# Substitutions in an antibody Fv against Protein L

The target was Protein L from Pseudomonadota, possibly a single domain of it, and the binder was an antibody Fv.

Target sequence: MAYYNDGKYLKQQTGAEFDVLHKPGQVAPHSGIYRCEVCSGSAVSTKGNPLPPQDHHEHRAYDNKPILWRLVVKAHYN

Starting Fv: VH: EVQLEESGPELVRPGTSVKISCKASGYISANTYIGWVKQRPGHGFEWIGDIELKLGYATNNEKFRGKAILTADTSSSTAYMQLSSLTSEDSAVYFCAREDLLYDPNIYWGQGTSVTVSS VL: DIVLTQAAFSNPVTLGASASISCRSSKSLSYSSSSSYFYWYLQKPGQSPQLLIYQASKLASGAPDRFSGSGSGTDFTLRISRVEAEDVGVYYCAQGYYYPETFGGGTKLEIK

Predicted structure:
Amino acid sequence: MAYYNDGKYLKQQTGAEFDVLHKPGQVAPHSGIYRCEVCSGSAVSTKGNPLPPQDHHEHRAYDNKPILWRLVVKAHYN
Amino acid sequence: EVQLEESGPELVRPGTSVKISCKASGYISANTYIGWVKQRPGHGFEWIGDIELKLGYATNNEKFRGKAILTADTSSSTAYMQLSSLTSEDSAVYFCAREDLLYDPNIYWGQGTSVTVSS
Amino acid sequence: DIVLTQAAFSNPVTLGASASISCRSSKSLSYSSSSSYFYWYLQKPGQSPQLLIYQASKLASGAPDRFSGSGSGTDFTLRISRVEAEDVGVYYCAQGYYYPETFGGGTKLEIK
Repeated sequence: MAYYNDGKYLKQQTGAEFDVLHKPGQVAPHSGIYRCEVCSGSAVSTKGNPLPPQDHHEHRAYDNKPILWRLVVKAHYN
Repeated sequence: EVQLEESGPELVRPGTSVKISCKASGYISANTYIGWVKQRPGHGFEWIGDIELKLGYATNNEKFRGKAILTADTSSSTAYMQLSSLTSEDSAVYFCAREDLLYDPNIYWGQGTSVTVSS
Repeated sequence: DIVLTQAAFSNPVTLGASASISCRSSKSLSYSSSSSYFYWYLQKPGQSPQLLIYQASKLASGAPDRFSGSGSGTDFTLRISRVEAEDVGVYYCAQGYYYPETFGGGTKLEIK
């Protein structure tokens, strides 16, 4: 999970890009914070660079399920 | 029941392009991926890339950059692969494979599309 | 790219006997047992590949329970407890642990 202090600096938004689960190593389509769907760990990734690979962490407590990344905070830039 | 249906066989000339389709049936989510795989006699299988069907996010094998372009039509649940600048080395059977991340560990394969490049 | 190397059978396989197919990866695919993105497929003559094993050791829906998978790291094994006539075909290991995804060269099972 990503931590934050004051929600007024975050804008809640809907969009299909927040629903996609990304495979480890897939090129990030947006800069932002991604959350592992299995264990809730977070990673920062930049658009155009690979998301963390499968050896980033292990899911022994979760039947060794694969890492899956979900965009949870999208960076906005004009 | 059929999960994937690929387009029919193609006989094409060198230097041209061909576009192969793969239609997914059943429930389609943001977690539905279509992968593309090339099989040639004596060369086994080569992974070309995959594409997420809702937003069209594609990942390509570097070996096929410039050769294969992956696209998706969300409204028809159809993935496409376009092969350009065809040579005899592109003659192969091309399979699509469906993966629904998180909830279905199975991987479903289409019937394959034969592409023959002949001068 | 990760190279998956499969050994050929030394001899044709006898109906009803057990068989094992090995697959060796050029790079370790896991820091724990039972790799997450390791697969076994069977391609029967004239057909598309059929998933047999996922996560190195888990039986796919629709695969006969006489198939089992084991291994981790660099060495993986598919085992068939009692070979049947319909098991004829080419067996492939595959990994999705590191891009690009790769396949082994195949192991042809023939019955004498």

The site ran from a helical patch at A16 through the V20–P24 loop and a short strand to H30, and took in loops around D55 and P66. Target residues carry no prefix, while H: and L: mark the binder's heavy and light chains, each numbered sequentially. All structures and outcomes came from computational prediction, and none was measured in an assay. Each mutant was built on the best design so far, the reference, and compared with it.

## CDR-L1 and the surroundings of K23

L:Y31H/L:S33Y was predicted to be neutral. Position L:31 traded its contact with D55 for one with E58, and the tyrosine at L:33 only grazed N64, as the serine had. With one acidic neighbor exchanged for another, little seemed to be gained, and the starting Fv remained the reference.

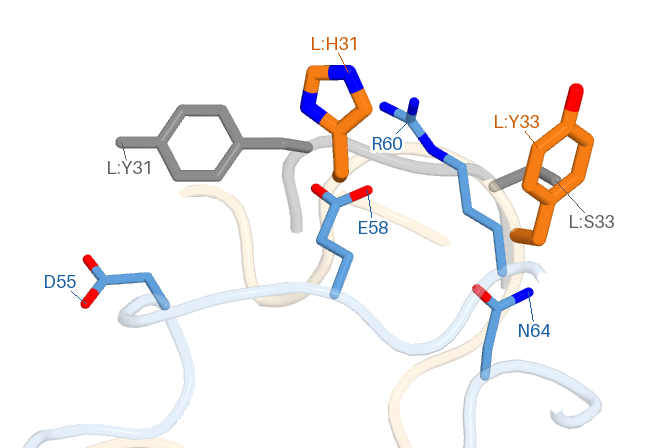
L:Y31H/L:S33Y near target D55, E58, R60 and N64, with old side chains gray, new ones orange and target residues blue. Each close-up shows one of several predicted models, with close polar atoms joined by dashes; the text goes by what most predictions agree on, which may be fewer bonds.

H:L101Y/L:Y31S left predicted affinity about the same and was not kept. The leucine had rested against L21, K23 and L68; the tyrosine gave up L21 but hydrogen-bonded to K23. The serine left D55 and hydrogen-bonded to E58. Other hydrogen bonds appeared, while the H:E99–K23 salt bridge and the H:Y57–H30 hydrogen bond disappeared, so gains and losses may have cancelled.

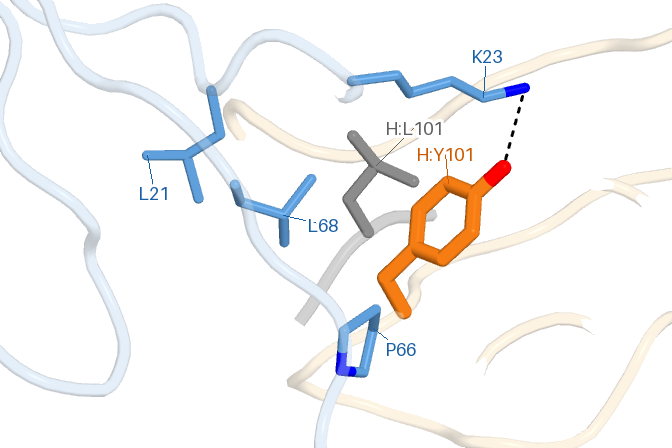
H:L101Y with target L21, K23, P66 and L68.

Predicted binding was weaker for H:Y33D/L:S32G, which was discarded. H:Y33 had lain along K23 and hydrogen-bonded to Q26 and the L21 backbone, and L:S32 had touched R60. The mutant could not be placed reliably on the target. A short aspartate probably could not span the tyrosine's partners, though the two substitutions were not separated.

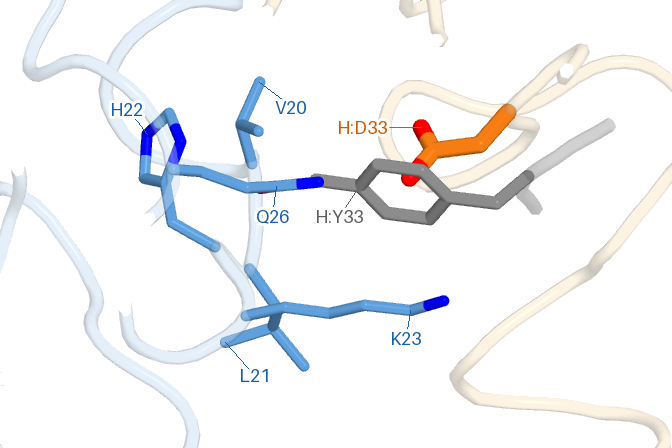
H:Y33D with target V20, L21, H22, K23 and Q26.

H:D50W alone made no appreciable difference to the ranking and was not adopted. A salt bridge to K23 gave way to contact between the indole and the lysine, and L:Y99 lost touch with G25 and Q26. The bridge may have been dispensable because H:E99 and L:E101 also paired with K23.

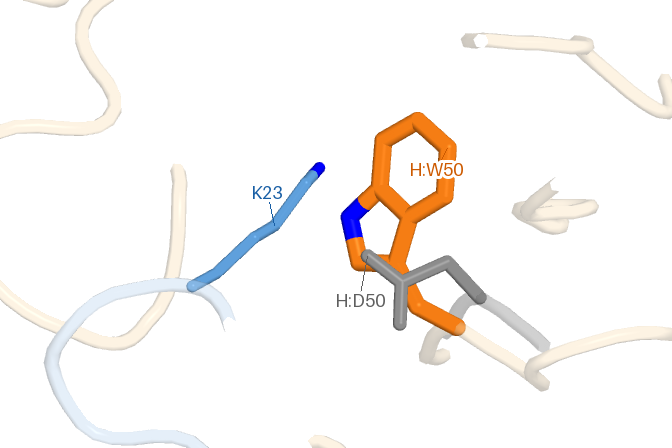
H:D50W beside target K23.

## The CDR-H2 and light-chain flanks

H:Y57R/L:Y97S was predicted to be strongly deleterious. H:Y57 had covered V20, H22 and P29 and hydrogen-bonded to H30, while L:Y97 had met Q54 and D55. No dependable complex emerged. Removing an aromatic surface from each flank could explain the drop, as could putting a charge against a partly nonpolar patch.

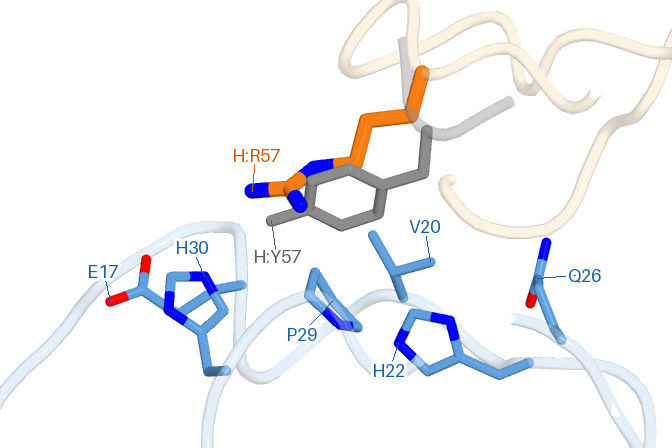
H:Y57R with target E17, V20, H22, Q26, P29 and H30.

H:Y57H/L:S36D also ranked far lower. L:S36 had hydrogen-bonded to the N64 backbone and touched P66, but the mutant's binding mode was too uncertain to show new contacts. Histidine offers a smaller, more polar surface than tyrosine, and the aspartate brought negative charge toward the loop carrying D63. Either might have been costly.

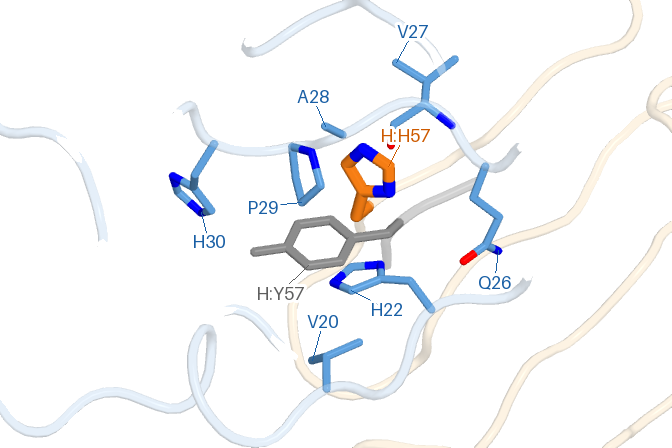
H:Y57H with target V20, H22, Q26, V27, A28, P29 and H30.

For H:Y33V/L:S36R, predicted affinity was much lower, again without a trustworthy pose. Valine could not supply the tyrosine's side-chain hydrogen bonds, and arginine put bulk and positive charge near K65. Both H:Y33 replacements had now ranked lower, which suggested a role for the tyrosine without isolating it. None of these flank mutants was carried forward.

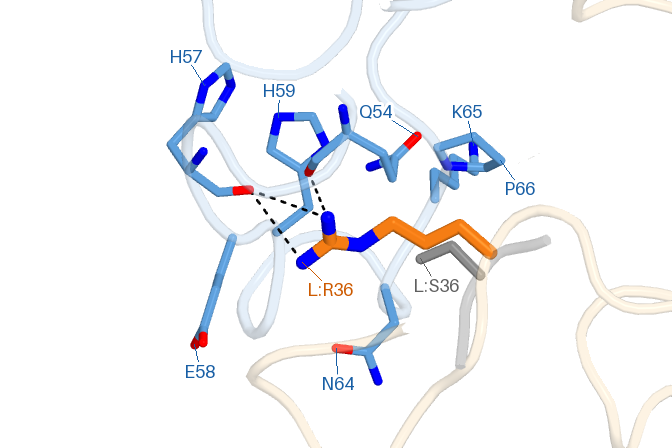
L:S36R with target Q54, H57, E58, H59, N64, K65 and P66.

## CDR-H3 and the edges of the site

H:L102V/L:Y98F was expected neither to help nor to hurt, so the reference stood. Valine kept the leucine's contact with L21 but fell short of E37 and L68. Phenylalanine lost the hydrogen bond to D55 and instead leaned on P53 and D55. The L:K58–D63 salt bridge also went, so these lost contacts apparently contributed little.

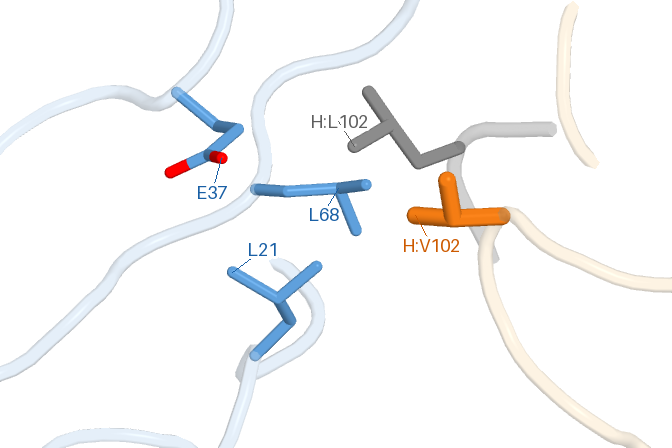
H:L102V with target L21, E37 and L68.

H:L55F/H:Y57L ranked level with the reference and was set aside. At H:55, phenylalanine kept A16 and V20 and exchanged E17 for D19. Leucine at H:57 retained only H22. Tyrosine was therefore not indispensable there, perhaps because leucine remained nonpolar or because the neighboring phenylalanine compensated.

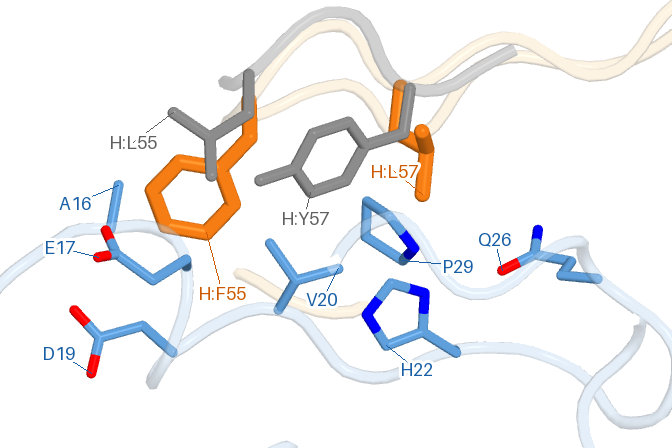
H:L55F/H:Y57L with target A16, E17, D19, V20, H22, Q26 and P29.

Predicted binding was stronger with H:L102R/L:S32G, which became the reference. Arginine kept the L21 contact, lost L68 and turned a simple contact with E37 into a salt bridge, despite the like charge of R70 nearby. The glycine gave up R60 and only brushed N64. Elsewhere, H:T59 engaged Q26 and the V27 backbone, and L:K27 paired with D55 as L:K58 lost D63. Arginine's long stem and charged tip plausibly suited a nonpolar spot beside an acid, but the gain belonged to the pair.

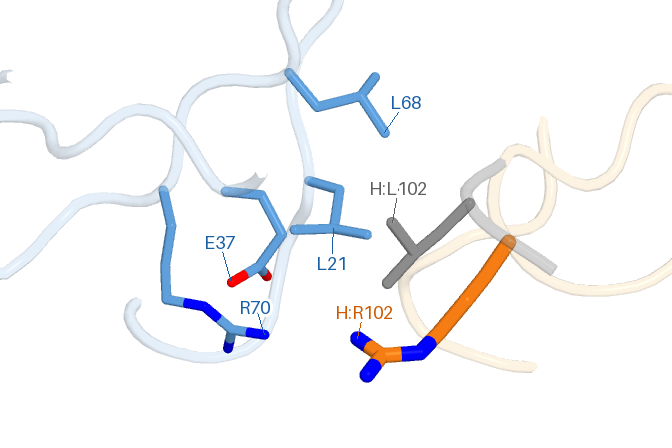
H:L102R with target L21, E37, L68 and R70.

L:S36A had no clear effect on predicted affinity and was not retained. In the new reference the serine merely touched P66, and alanine made no persistent contact, suggesting that little depended on this side chain.

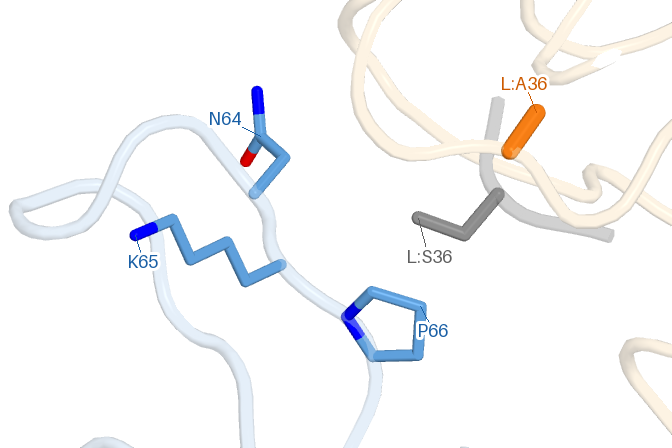
L:S36A near target N64, K65 and P66.

L:S36H was likewise predicted to be neutral and was left behind. Histidine reached K65 as well as P66, to no evident benefit. The position seemed tolerant, at least of uncharged residues, which shifted some suspicion for the earlier L:S36 double mutants onto their heavy-chain partners.

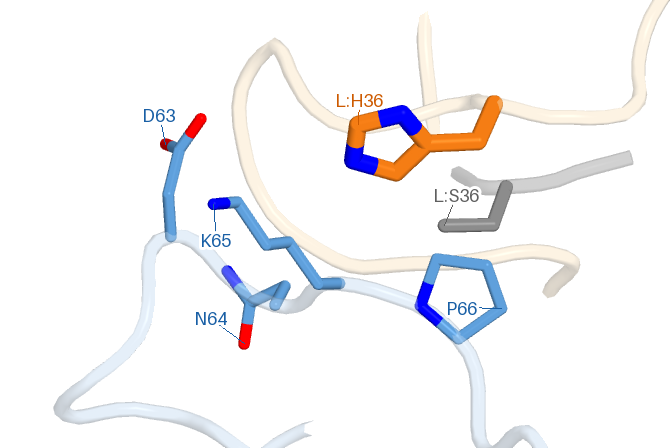
L:S36H near target D63, N64, K65 and P66.

## The heavy-chain face around V20 and Q26

H:A30I raised predicted affinity and was carried forward. Isoleucine met the same D19 and V20 as alanine had, while H:E52 drew back from V20. The list of partners did not explain the gain, but a larger nonpolar side chain may have covered V20 more fully.

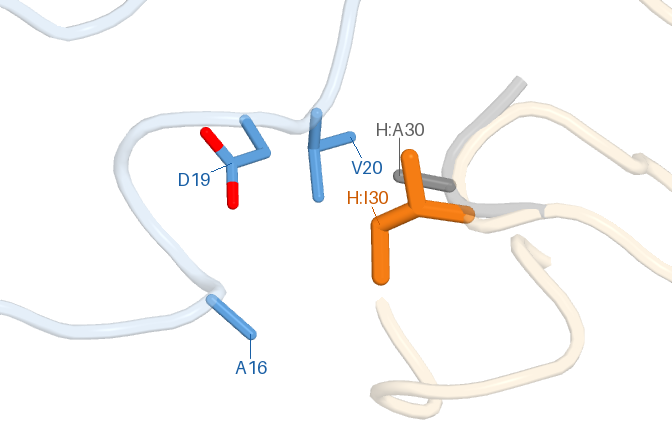
H:A30I with target A16, D19 and V20.

H:L55Y/H:Y57F was expected to hurt severely and was dropped. The leucine's contacts with A16, E17 and V20 and the tyrosine's hydrogen bond to H30 were at stake, and no reliable arrangement was found. Loss of that bond was an insufficient explanation, since H:L55F/H:Y57L had tolerated it. Two adjacent rings or the new hydroxyl at H:55 may have fitted poorly, especially with H:I30 now present.

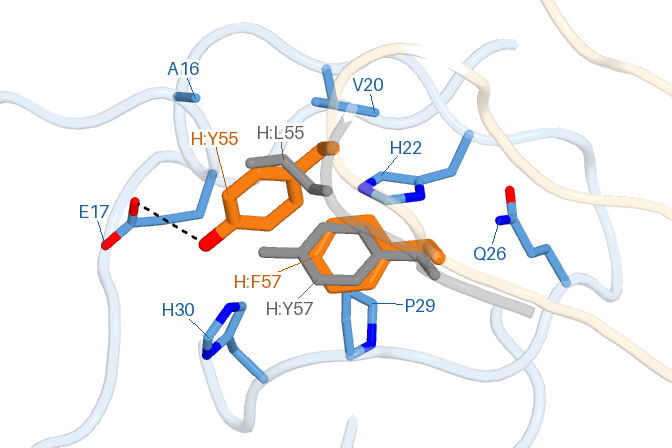
H:L55Y/H:Y57F with target A16, E17, V20, H22, Q26, P29 and H30.

Much weaker binding was predicted for H:T59I/L:Y98I, and the reference was unchanged. H:T59 had sat against Q26 and V27 and hydrogen-bonded to the V27 backbone, while L:Y98 had touched Q54. The mutant's placement was unresolved. Isoleucine lacks both the threonine's hydroxyl and the ring that L:Y98F had preserved, and either loss could have mattered.

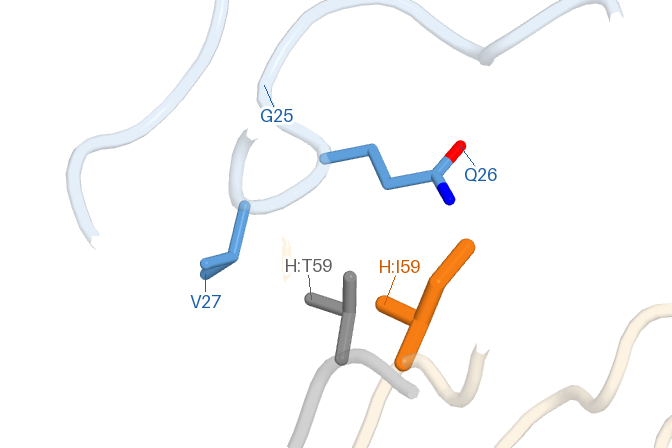
H:T59I with target G25, Q26 and V27.

H:E52Q/H:N106E ranked higher and became the reference. Glutamine settled against V20, which the glutamate had only skimmed, and position H:106 had no lasting target contact before or after. L:Y98 gained contact with D55, while L:Y31 lost N64 and L:Y99 lost K23. A neutral amide may have been easier to bury beside V20 and near acidic E17 and D19, although an indirect contribution from H:N106E could not be excluded.

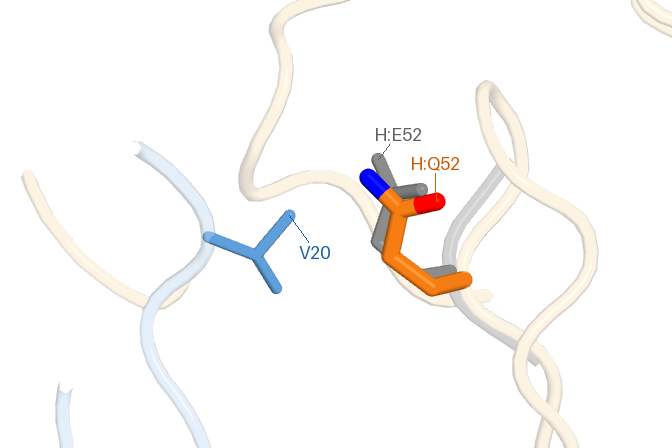
H:E52Q beside target V20.

## The interface as a whole

The best design overall carried H:A30I/H:E52Q/H:L102R/H:N106E/L:S32G. It ranked far higher than the starting Fv, and its predicted interface was of moderate confidence.

Final Fv: VH: EVQLEESGPELVRPGTSVKISCKASGYISINTYIGWVKQRPGHGFEWIGDIQLKLGYATNNEKFRGKAILTADTSSSTAYMQLSSLTSEDSAVYFCAREDLRYDPEIYWGQGTSVTVSS VL: DIVLTQAAFSNPVTLGASASISCRSSKSLSYGSSSSYFYWYLQKPGQSPQLLIYQASKLASGAPDRFSGSGSGTDFTLRISRVEAEDVGVYYCAQGYYYPETFGGGTKLEIK

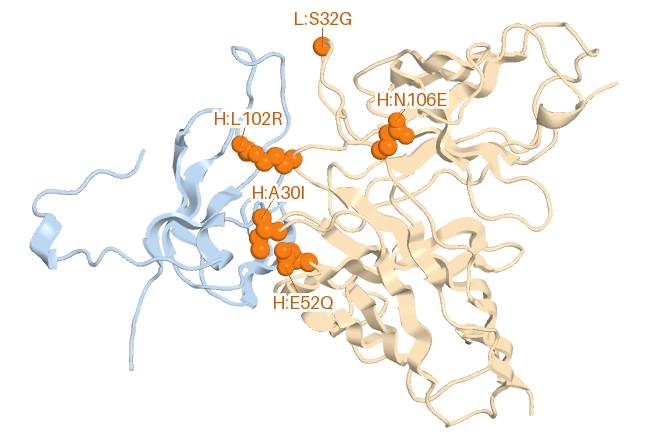
The final complex, with the target pale blue, the binder pale orange and side chains that differ from the start as orange spheres.

The predictions favored uncharged cover for V20 and polar partners for the residues beyond it. Isoleucine at H:30 was the only gain traced to a single substitution. Glutamine at H:52 and arginine at H:102, spanning L21 and E37, were each favored as part of a pair. The modelled core also held acidic H:E99 and L:E101 against K23, nonpolar H:L101 against L21, and hydrogen bonds from H:Y33 to L21 and Q26 and from H:T59 to V27. H:Y57 covered H22 and P29, and the CDR-L3 tyrosines lined G25, Q26, Q54 and D55.

L:31, L:33 and H:50 tolerated the changes tried without predicted gain, as did L:36 with alanine or histidine. On the evidence of double mutants, the predictions argued against short side chains at H:33, arginine or histidine at H:57, the H:L55Y/H:Y57F combination, charge at L:36, and removing the H:T59 hydroxyl or the rings at L:97 and L:98.